# Designing a minibinder for a bacterial putative zinc ribbon domain-containing protein

The target is a putative zinc ribbon domain-containing protein from bacteria.

Target sequence: MDFQPPKGPFCQSCAMPLEKAEDAGTNADGCGSQEYCRFCFQGGAFTDPIISMEQMIARVSGIMVARLGMPEGQAGQIARTFVPRLKRWRTE

Starting minibinder sequence: HNMLEFVYDTIIEVAKNLGLDTTEFEELKKKFDFDNLSEKEQDEFLSEFKRIYKKAAKEKGLDPEEAEFILDYMLTLLRLAFWVQDNQ

This is the structural model for those sequences.
Amino acid sequence: MDFQPPKGPFCQSCAMPLEKAEDAGTNADGCGSQEYCRFCFQGGAFTDPIISMEQMIARVSGIMVARLGMPEGQAGQIARTFVPRLKRWRTE
Amino acid sequence: HNMLEFVYDTIIEVAKNLGLDTTEFEELKKKFDFDNLSEKEQDEFLSEFKRIYKKAAKEKGLDPEEAEFILDYMLTLLRLAFWVQDNQ
């Protein structure tokens, strides 16, 4: 198999860093998630369960363009490679 | 000239394009040999880099805690980009 992305400390849905406790989402029992951020995961469920992987790729790519000044084509290619390998988006 | 130096050089260029003073970053880089960084030295460099970044952001009227969050996001995304390239 297959290579895996580095496991953290970043969100397995959107790659947001999970450096601080308040960055974590919440499980159904109210405990902090070890894998998802507060914007993606609350109460044991994804906050936007209908967003597609392609829409998440576009979102992450847009962050790389806006924050890193990365050319749009390069950002898109990188995001299309790593987003599908994040736990939320992996097919098994 | 390695992955870590490239990551920080990229972030310094982003800071420069935002109008932040990058003099202290260049002074910090001179104190470290990126070809021979121990894990302790890598942690020390990151700690000082974050301090300088938050200071520069505050001087521009930005929230230093939000700036630190944005810096951490940039570091995470660059690390993932390198992981992608290493596994091509």

All structures here are predicted, and every change in binding comes from a model's assessment of those structures, not from measurement.

## The middle of helix 4

Trial 1 makes the replacement Y73L in the binder and scores far below the baseline, the best design so far, which at this point is the starting sequence. Y73, on helix 4, donates or accepts a hydrogen bond at the backbone of target C14 and lies against target A15, M16, P17 and I63. With leucine, the model cannot place the binder reliably. Leucine is shorter and has neither ring nor hydroxyl, so it probably cannot span this mix of loop backbone and nonpolar side chains.

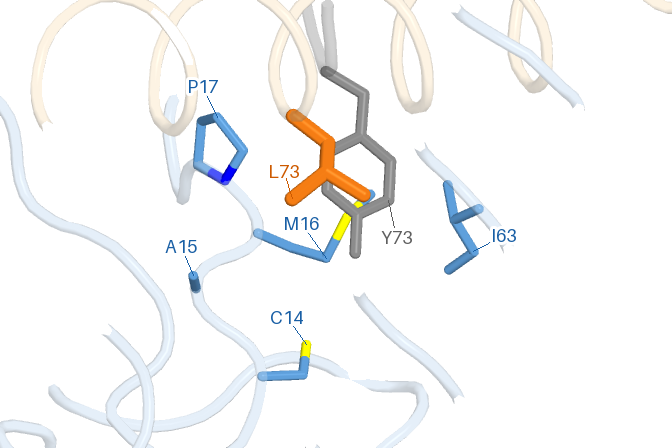
Y73L beside target C14, A15, M16, P17 and I63, with the old side chain gray, the new one orange and target residues blue. Only one of the repeated predictions is pictured each time, with dashes for its possible hydrogen bonds; the description keeps to bonds found in a majority of the models.

In trial 2, L77Q is strongly disfavored by the calculation. Binder L77, one helical turn beyond Y73, rests against target M64, and the glutamine variant has no dependable binding geometry. Leucine suits the oily methionine side chain, whereas an amide here would likely give up its hydrogen bonds to water without finding substitutes.

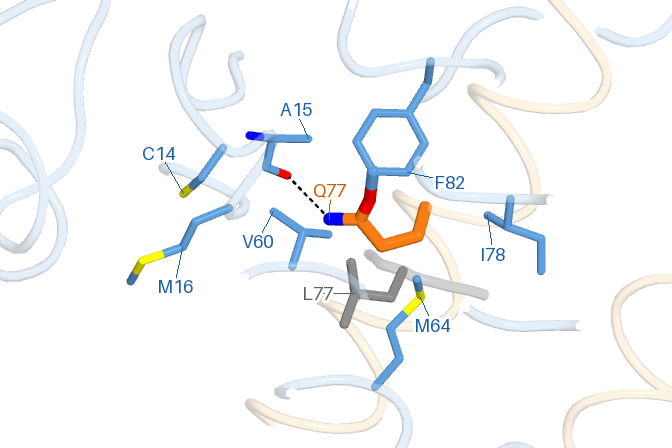
L77Q among target residues including V60, M64, I78 and F82.

Trial 3 combines E26K/T76V/N87H and is predicted to improve binding. Binder T76 touches target F10, and valine keeps that contact while adding target P17. Position 26, on helix 2, has no lasting contact with either side chain, and position 87 loses its contact with target F3. Elsewhere, binder V84 reaches target I78, and binder D72 no longer sits close to the negative charge of target E19.

Exchanging threonine's hydroxyl for a methyl group preserves the shape and plausibly suits the phenylalanine and proline rings, but the trial cannot assign credit to one replacement. All three enter the baseline.

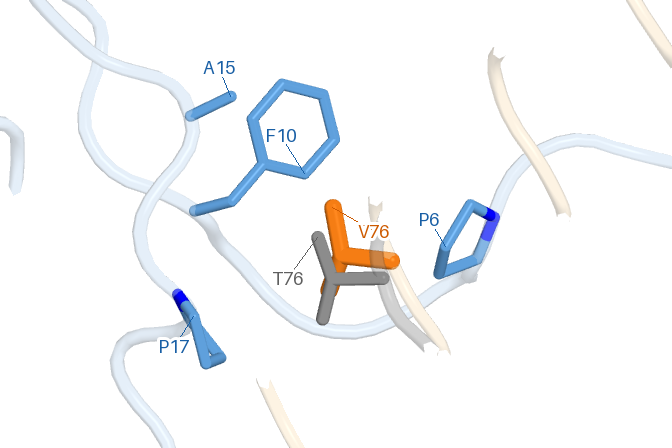
T76V near target P6, F10, A15 and P17.

L80F, in trial 4, scores far below this new baseline. Binder L80 sits against target F10 and F82, and with phenylalanine the predicted arrangement becomes uncertain. Both side chains are hydrophobic, so the difference may lie in shape: a branched leucine may fit against the target's rings better than another rigid ring does.

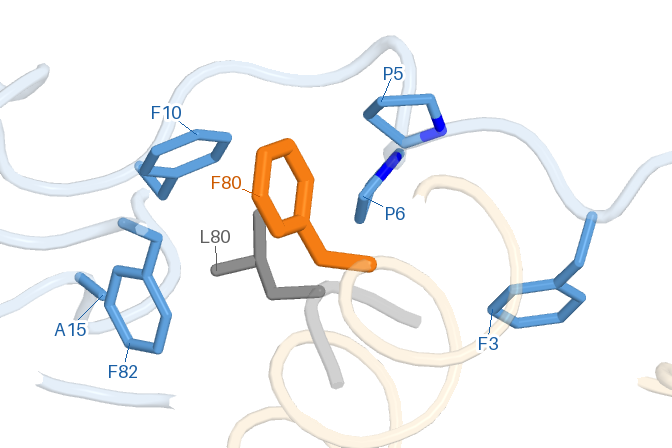
L80F, laid onto the earlier design's pose, near target P6, F10 and F82.

Trial 5 tests F69L, which is predicted to impair binding severely. Binder F69 lies against target M16, while the leucine variant cannot be docked with any certainty. Aromatic rings often pair well with the sulfur-containing side chain of methionine, and leucine may offer too little surface to take over that role.

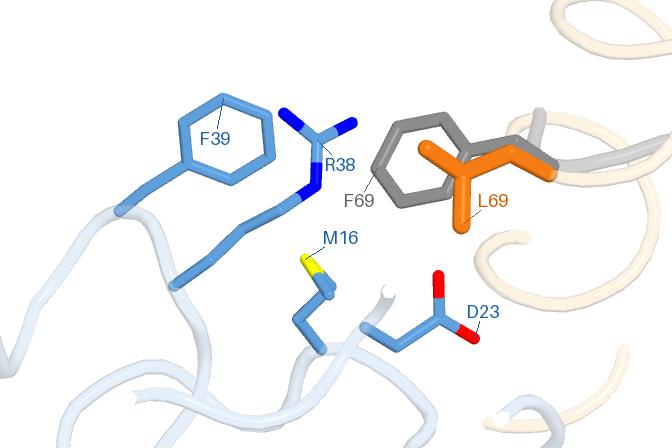
F69L, laid onto the earlier design's pose, near target M16, D23, R38 and F39.

## Around the target's N-terminal segment

The calculation disfavors M3Y/L4I/L80W in trial 6. On binder helix 1, tyrosine at position 3 keeps methionine's contact with target F3, and isoleucine at position 4 loses leucine's glancing touch on that residue. W80 retains target F10 and F82 and extends to target P5 and P6, while binder D86 picks up target F3.

The broader contact does not yield a better design, and the loss cannot be traced to one replacement. Tryptophan nevertheless fares less badly in this combination than phenylalanine does alone, so bulk is an incomplete explanation for the behavior of position 80.

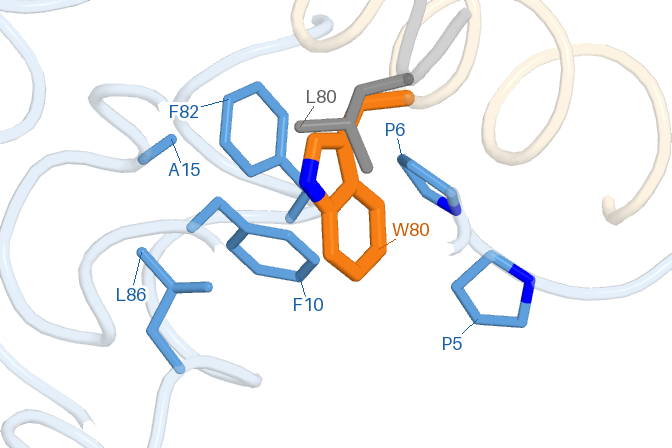
L80W with target P5, P6, F10, F82 and L86.

In trial 7, F69M/V76A/A81L scores far below the baseline. Beforehand, binder F69 meets target M16, V76 meets target F10 and P17, and A81 meets target I78. Afterward, the model finds no trustworthy placement. The replacements remove an aromatic ring, shrink one nonpolar side chain and enlarge another, and any of these could upset the fit.

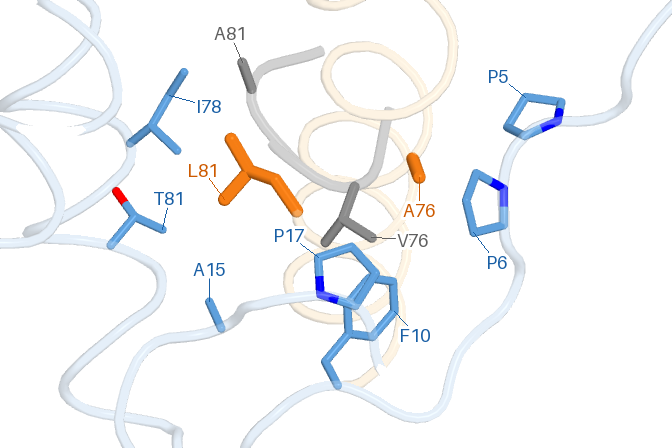
V76A and A81L near target F10, P17, I78 and T81.

R79I, the replacement in trial 8, is heavily disfavored. Binder R79 lies along target F3 and P6, and the isoleucine variant leaves the complex poorly defined. Although arginine is charged, its long stem and flat tip can cover nonpolar rings. The shorter isoleucine may lack the reach, even though it is more hydrophobic.

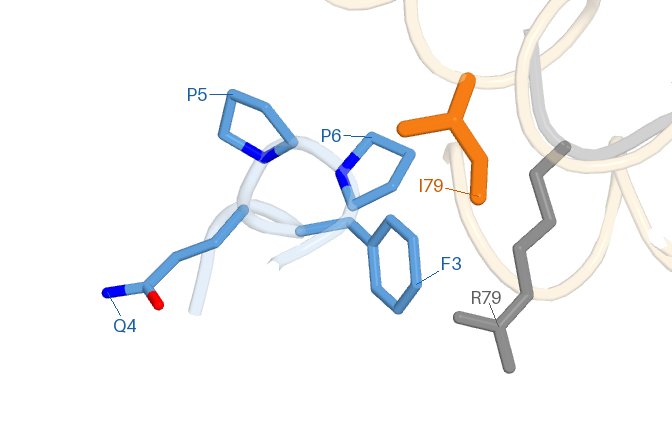
R79I beside target F3, Q4, P5 and P6.

## Helices 1 and 3 and the flanks of helix 4

Trial 9 introduces E39N and is predicted to impair binding. Binder E39, on helix 3, forms a salt bridge with target K7, whereas the shorter, neutral asparagine has no persistent partner on the target. Binder L77 gains a contact with target I63, but this apparently does not make up for the lost charge pair.

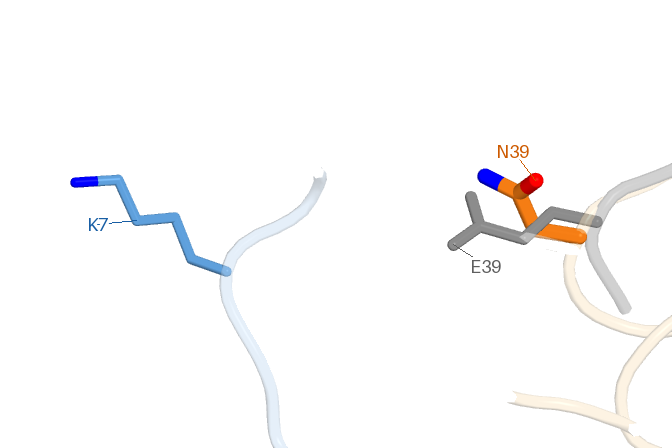
E39N next to target K7.

With L78D/R79Y/D86Q, trial 10 scores below the baseline. Binder L78 normally contacts target L68, R79 contacts target F3 and P6, and D86 lies near the similarly charged target D2. The variant's position on the target is too uncertain to describe new contacts. Glutamine should relieve the repulsion, but an aspartate facing a leucine is a poor chemical match, and R79 is lost again. Their separate effects remain unknown.

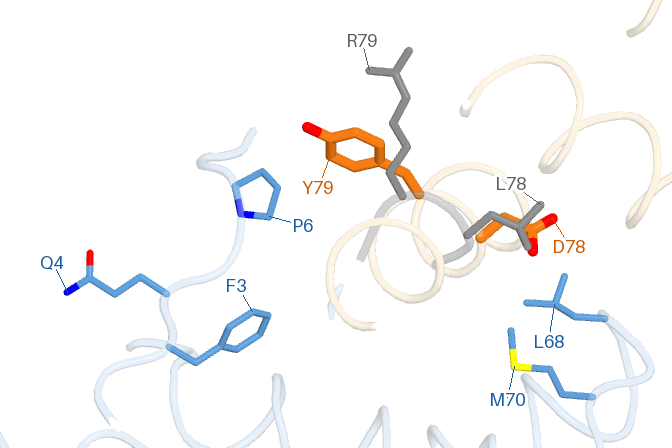
R79Y and L78D near target F3, Q4, P6, L68 and M70.

Trial 11 makes the single replacement E5A, which the calculation favors. Neither glutamate nor alanine at this helix 1 position keeps in touch with the target. The differences appear elsewhere: binder W83 gains a hydrogen bond to the backbone of target Q4 and a contact with target P6, while binder R79 loses P6. Alanine's preference for helices, or the removal of a charge, may act indirectly, but the contacts do not establish a cause. E5A is carried forward.

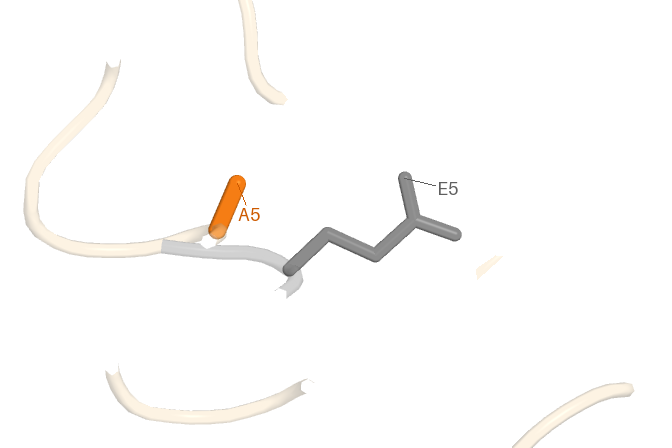
E5A, with no target residue close enough to be drawn.

## The C-terminal part of helix 4

In trial 12, A81L on its own scores far below the baseline. Binder A81 faces target I78, and leucine leaves the model without a credible docked arrangement. The alanine probably lets helix 4 approach the target closely, with little room for a larger group. This replacement could therefore be enough to account for trial 7, although that does not show the other two were harmless.

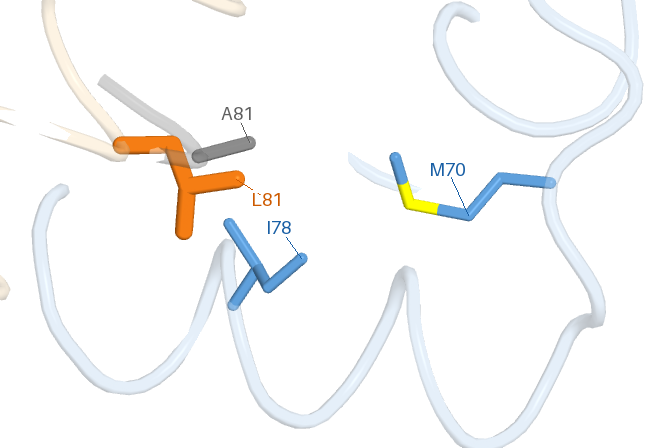
A81L, laid onto the earlier design's pose, near target M70 and I78.

W83A is predicted to improve binding in trial 13. Binder W83 spreads across target F3, Q4, P5, P6, F82 and R85 and hydrogen-bonds to the Q4 backbone. Alanine retains only F3 and P6. However, binder V84 now reaches target F3, and binder H87 forms a hydrogen bond to the backbone of target M1.

Removing the large indole may let the target's N-terminal segment settle against the end of helix 4. A side chain with extensive contacts is thus not necessarily the best one for its position. W83A joins the baseline.

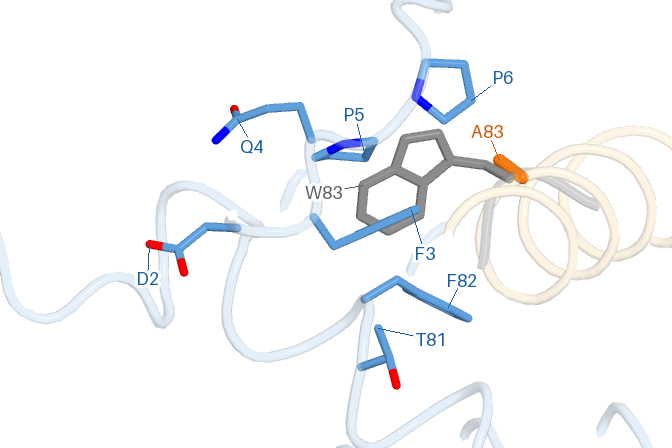
W83A near target F3, Q4, P5, P6 and F82.

Trial 14, Y73F/A83W/Q85N, is strongly disfavored. In the baseline, binder Y73 hydrogen-bonds to the backbone of target C14 and touches target A15, M16, P17 and I63. Binder A83 meets target F3 and P6, and Q85 grazes target Q74 and I78. No reliable complex emerges for the variant.

Restoring tryptophan reverses the previous gain, but earlier designs tolerate it, which casts some suspicion on the lost tyrosine hydroxyl. The shortening of Q85 cannot be excluded either.

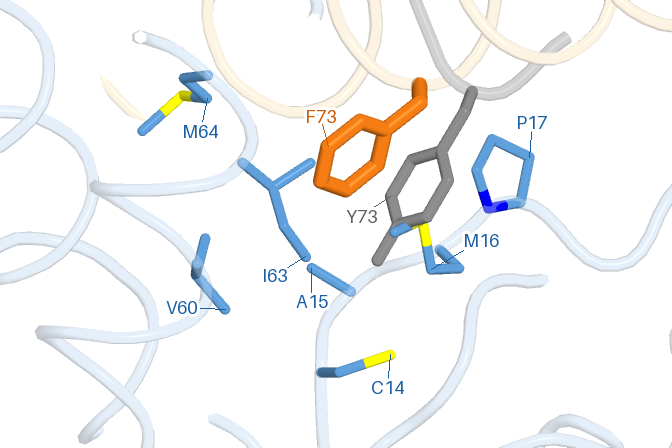
Y73F among target C14, A15, M16, P17, I63 and M64.

## Loop and polar surface positions

Trial 15 tests D21S, which scores above the baseline. This binder loop position has no sustained target contact before or after, yet the binder shifts on the target. On helix 1, binder M3 gains target T81 and F82, and binder F6 gains target Q74. On helix 4, binder I70 loses target R67, and Y73 loses both target A15 and its hydrogen bond to target C14.

A change in the loop may alter how helix 1 is presented, though the contacts do not reveal how. The result also shows that the Y73 hydrogen bond is dispensable in this pose. D21S is kept.

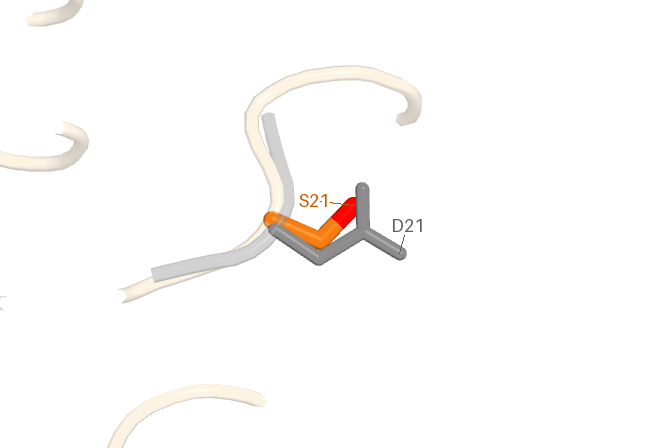
D21S, with the old binder laid onto the new pose and no target residue close enough to be drawn.

E13Q, in trial 16, scores about level with the baseline and is not adopted. Glutamate and glutamine at this helix 1 position both lie against target P71. Their similar shapes suggest that the contact depends on the body of the side chain more than on its charge.

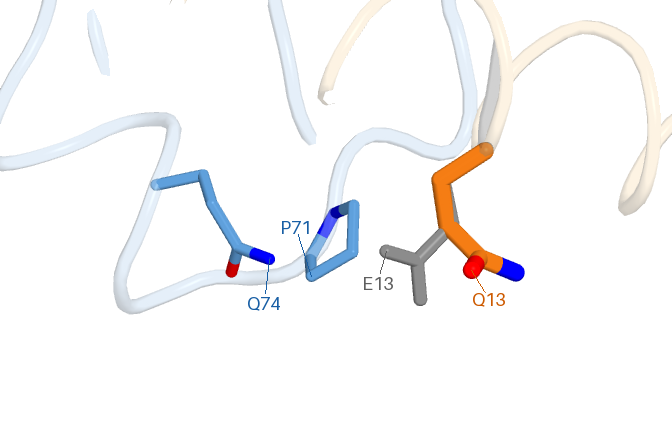
E13Q near target P71 and Q74.

The calculation is indifferent to K30S in trial 17. Neither lysine nor serine at this position on binder helix 2 engages the target, which is consistent with the unchanged prediction. The baseline retains K30.

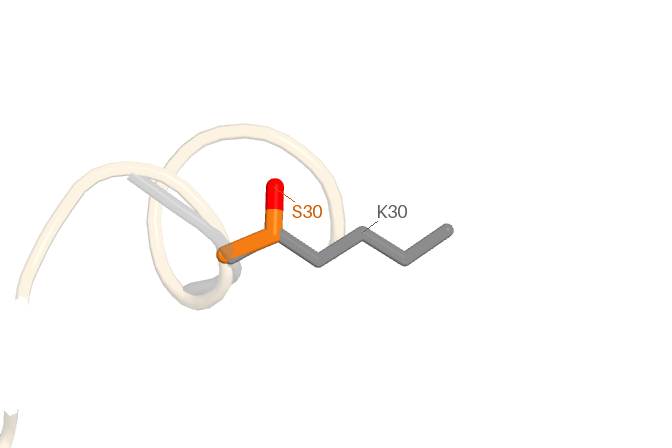
K30S, with no target residue near enough to be shown.

In trial 18, E68Q leaves predicted binding essentially unchanged. Binder E68, on helix 4, forms a salt bridge with target K20, and glutamine gives up that contact. Meanwhile, binder H87 gains a hydrogen bond to the backbone of target F3. The two changes may offset each other, or the salt bridge may contribute little. E68 stays.

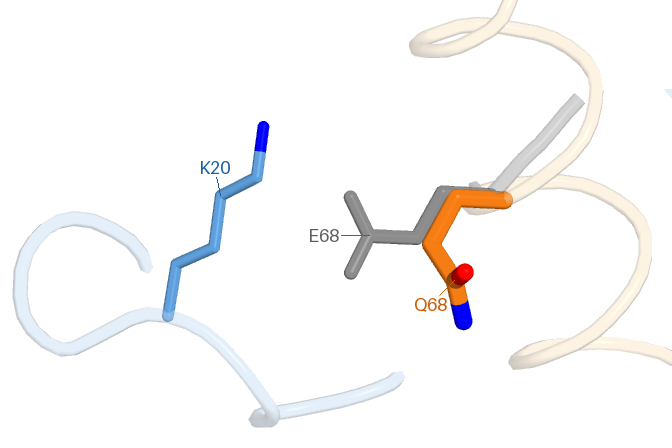
E68Q next to target K20.

Trial 19 combines E13Q/E41Q/K50R and is neither favored nor disfavored. Binder position 13 again keeps its contact with target P71, while positions 41 and 50, on helix 3, make no regular target contact in either form. These conservative replacements offer no evident new interaction, and the baseline stands.

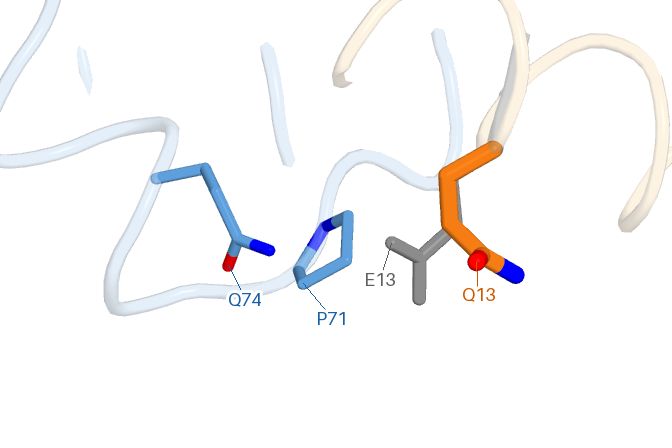
E13Q beside target P71 and Q74.

## The complete interface

The best design is the one from trial 15, carrying E5A/D21S/E26K/T76V/W83A/N87H. It scores far above the starting design, and its interface is predicted with confidence.

Final sequence: HNMLAFVYDTIIEVAKNLGLSTTEFKELKKKFDFDNLSEKEQDEFLSEFKRIYKKAAKEKGLDPEEAEFILDYMLVLLRLAFAVQDHQ

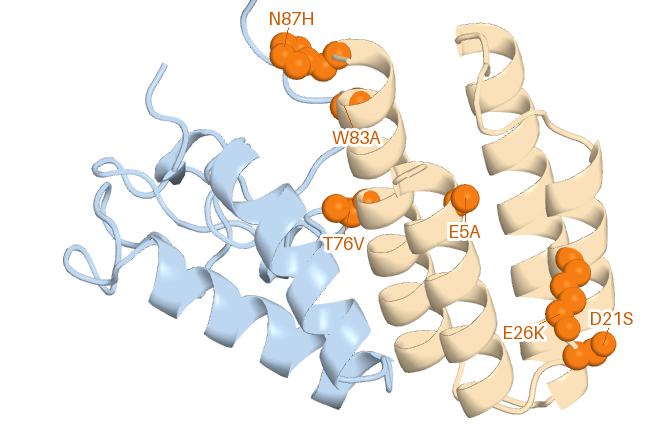
The whole final complex, with the target pale blue, the binder pale orange and side chains that differ from the start shown as orange spheres.

## What this target wants from a binder

The predictions favor a largely nonpolar face on helix 4 that spans the target's loops and helices. They support an aromatic F69 against target M16 and R67, and tyrosine at 73 against target P17, M64 and L68. Further along, V76 meets target F10 and P17, L77 meets target M64 and F82, and L80 meets target P6, F10 and F82. Alanine is preferred to the bulkier residues tried at 81 and 83, and arginine is preferred to isoleucine at 79.

Helix 1 supplies a second surface in the model. Binder M3, F6, V7, T10 and V14 together cover a patch including target L68, M70, I78 and F82. Binder T10 also hydrogen-bonds to target Q74, and binder N17 to the backbone of target G69. Most of these positions are not tested individually.

Charged positions differ in importance. The calculation favors E39, which pairs with target K7 in the pose where it is tested, but accepts glutamine at binder positions 13 and 68. It also favors alanine at 5 and serine at 21, away from direct contact.

The predictions argue against leucine at 69, 73 or 81, a polar amide at 77, phenylalanine at 80 and tryptophan at 83. Overall, they favor side chains whose shapes let both helices sit closely on the target, and added bulk or hydrophobicity alone does not achieve that.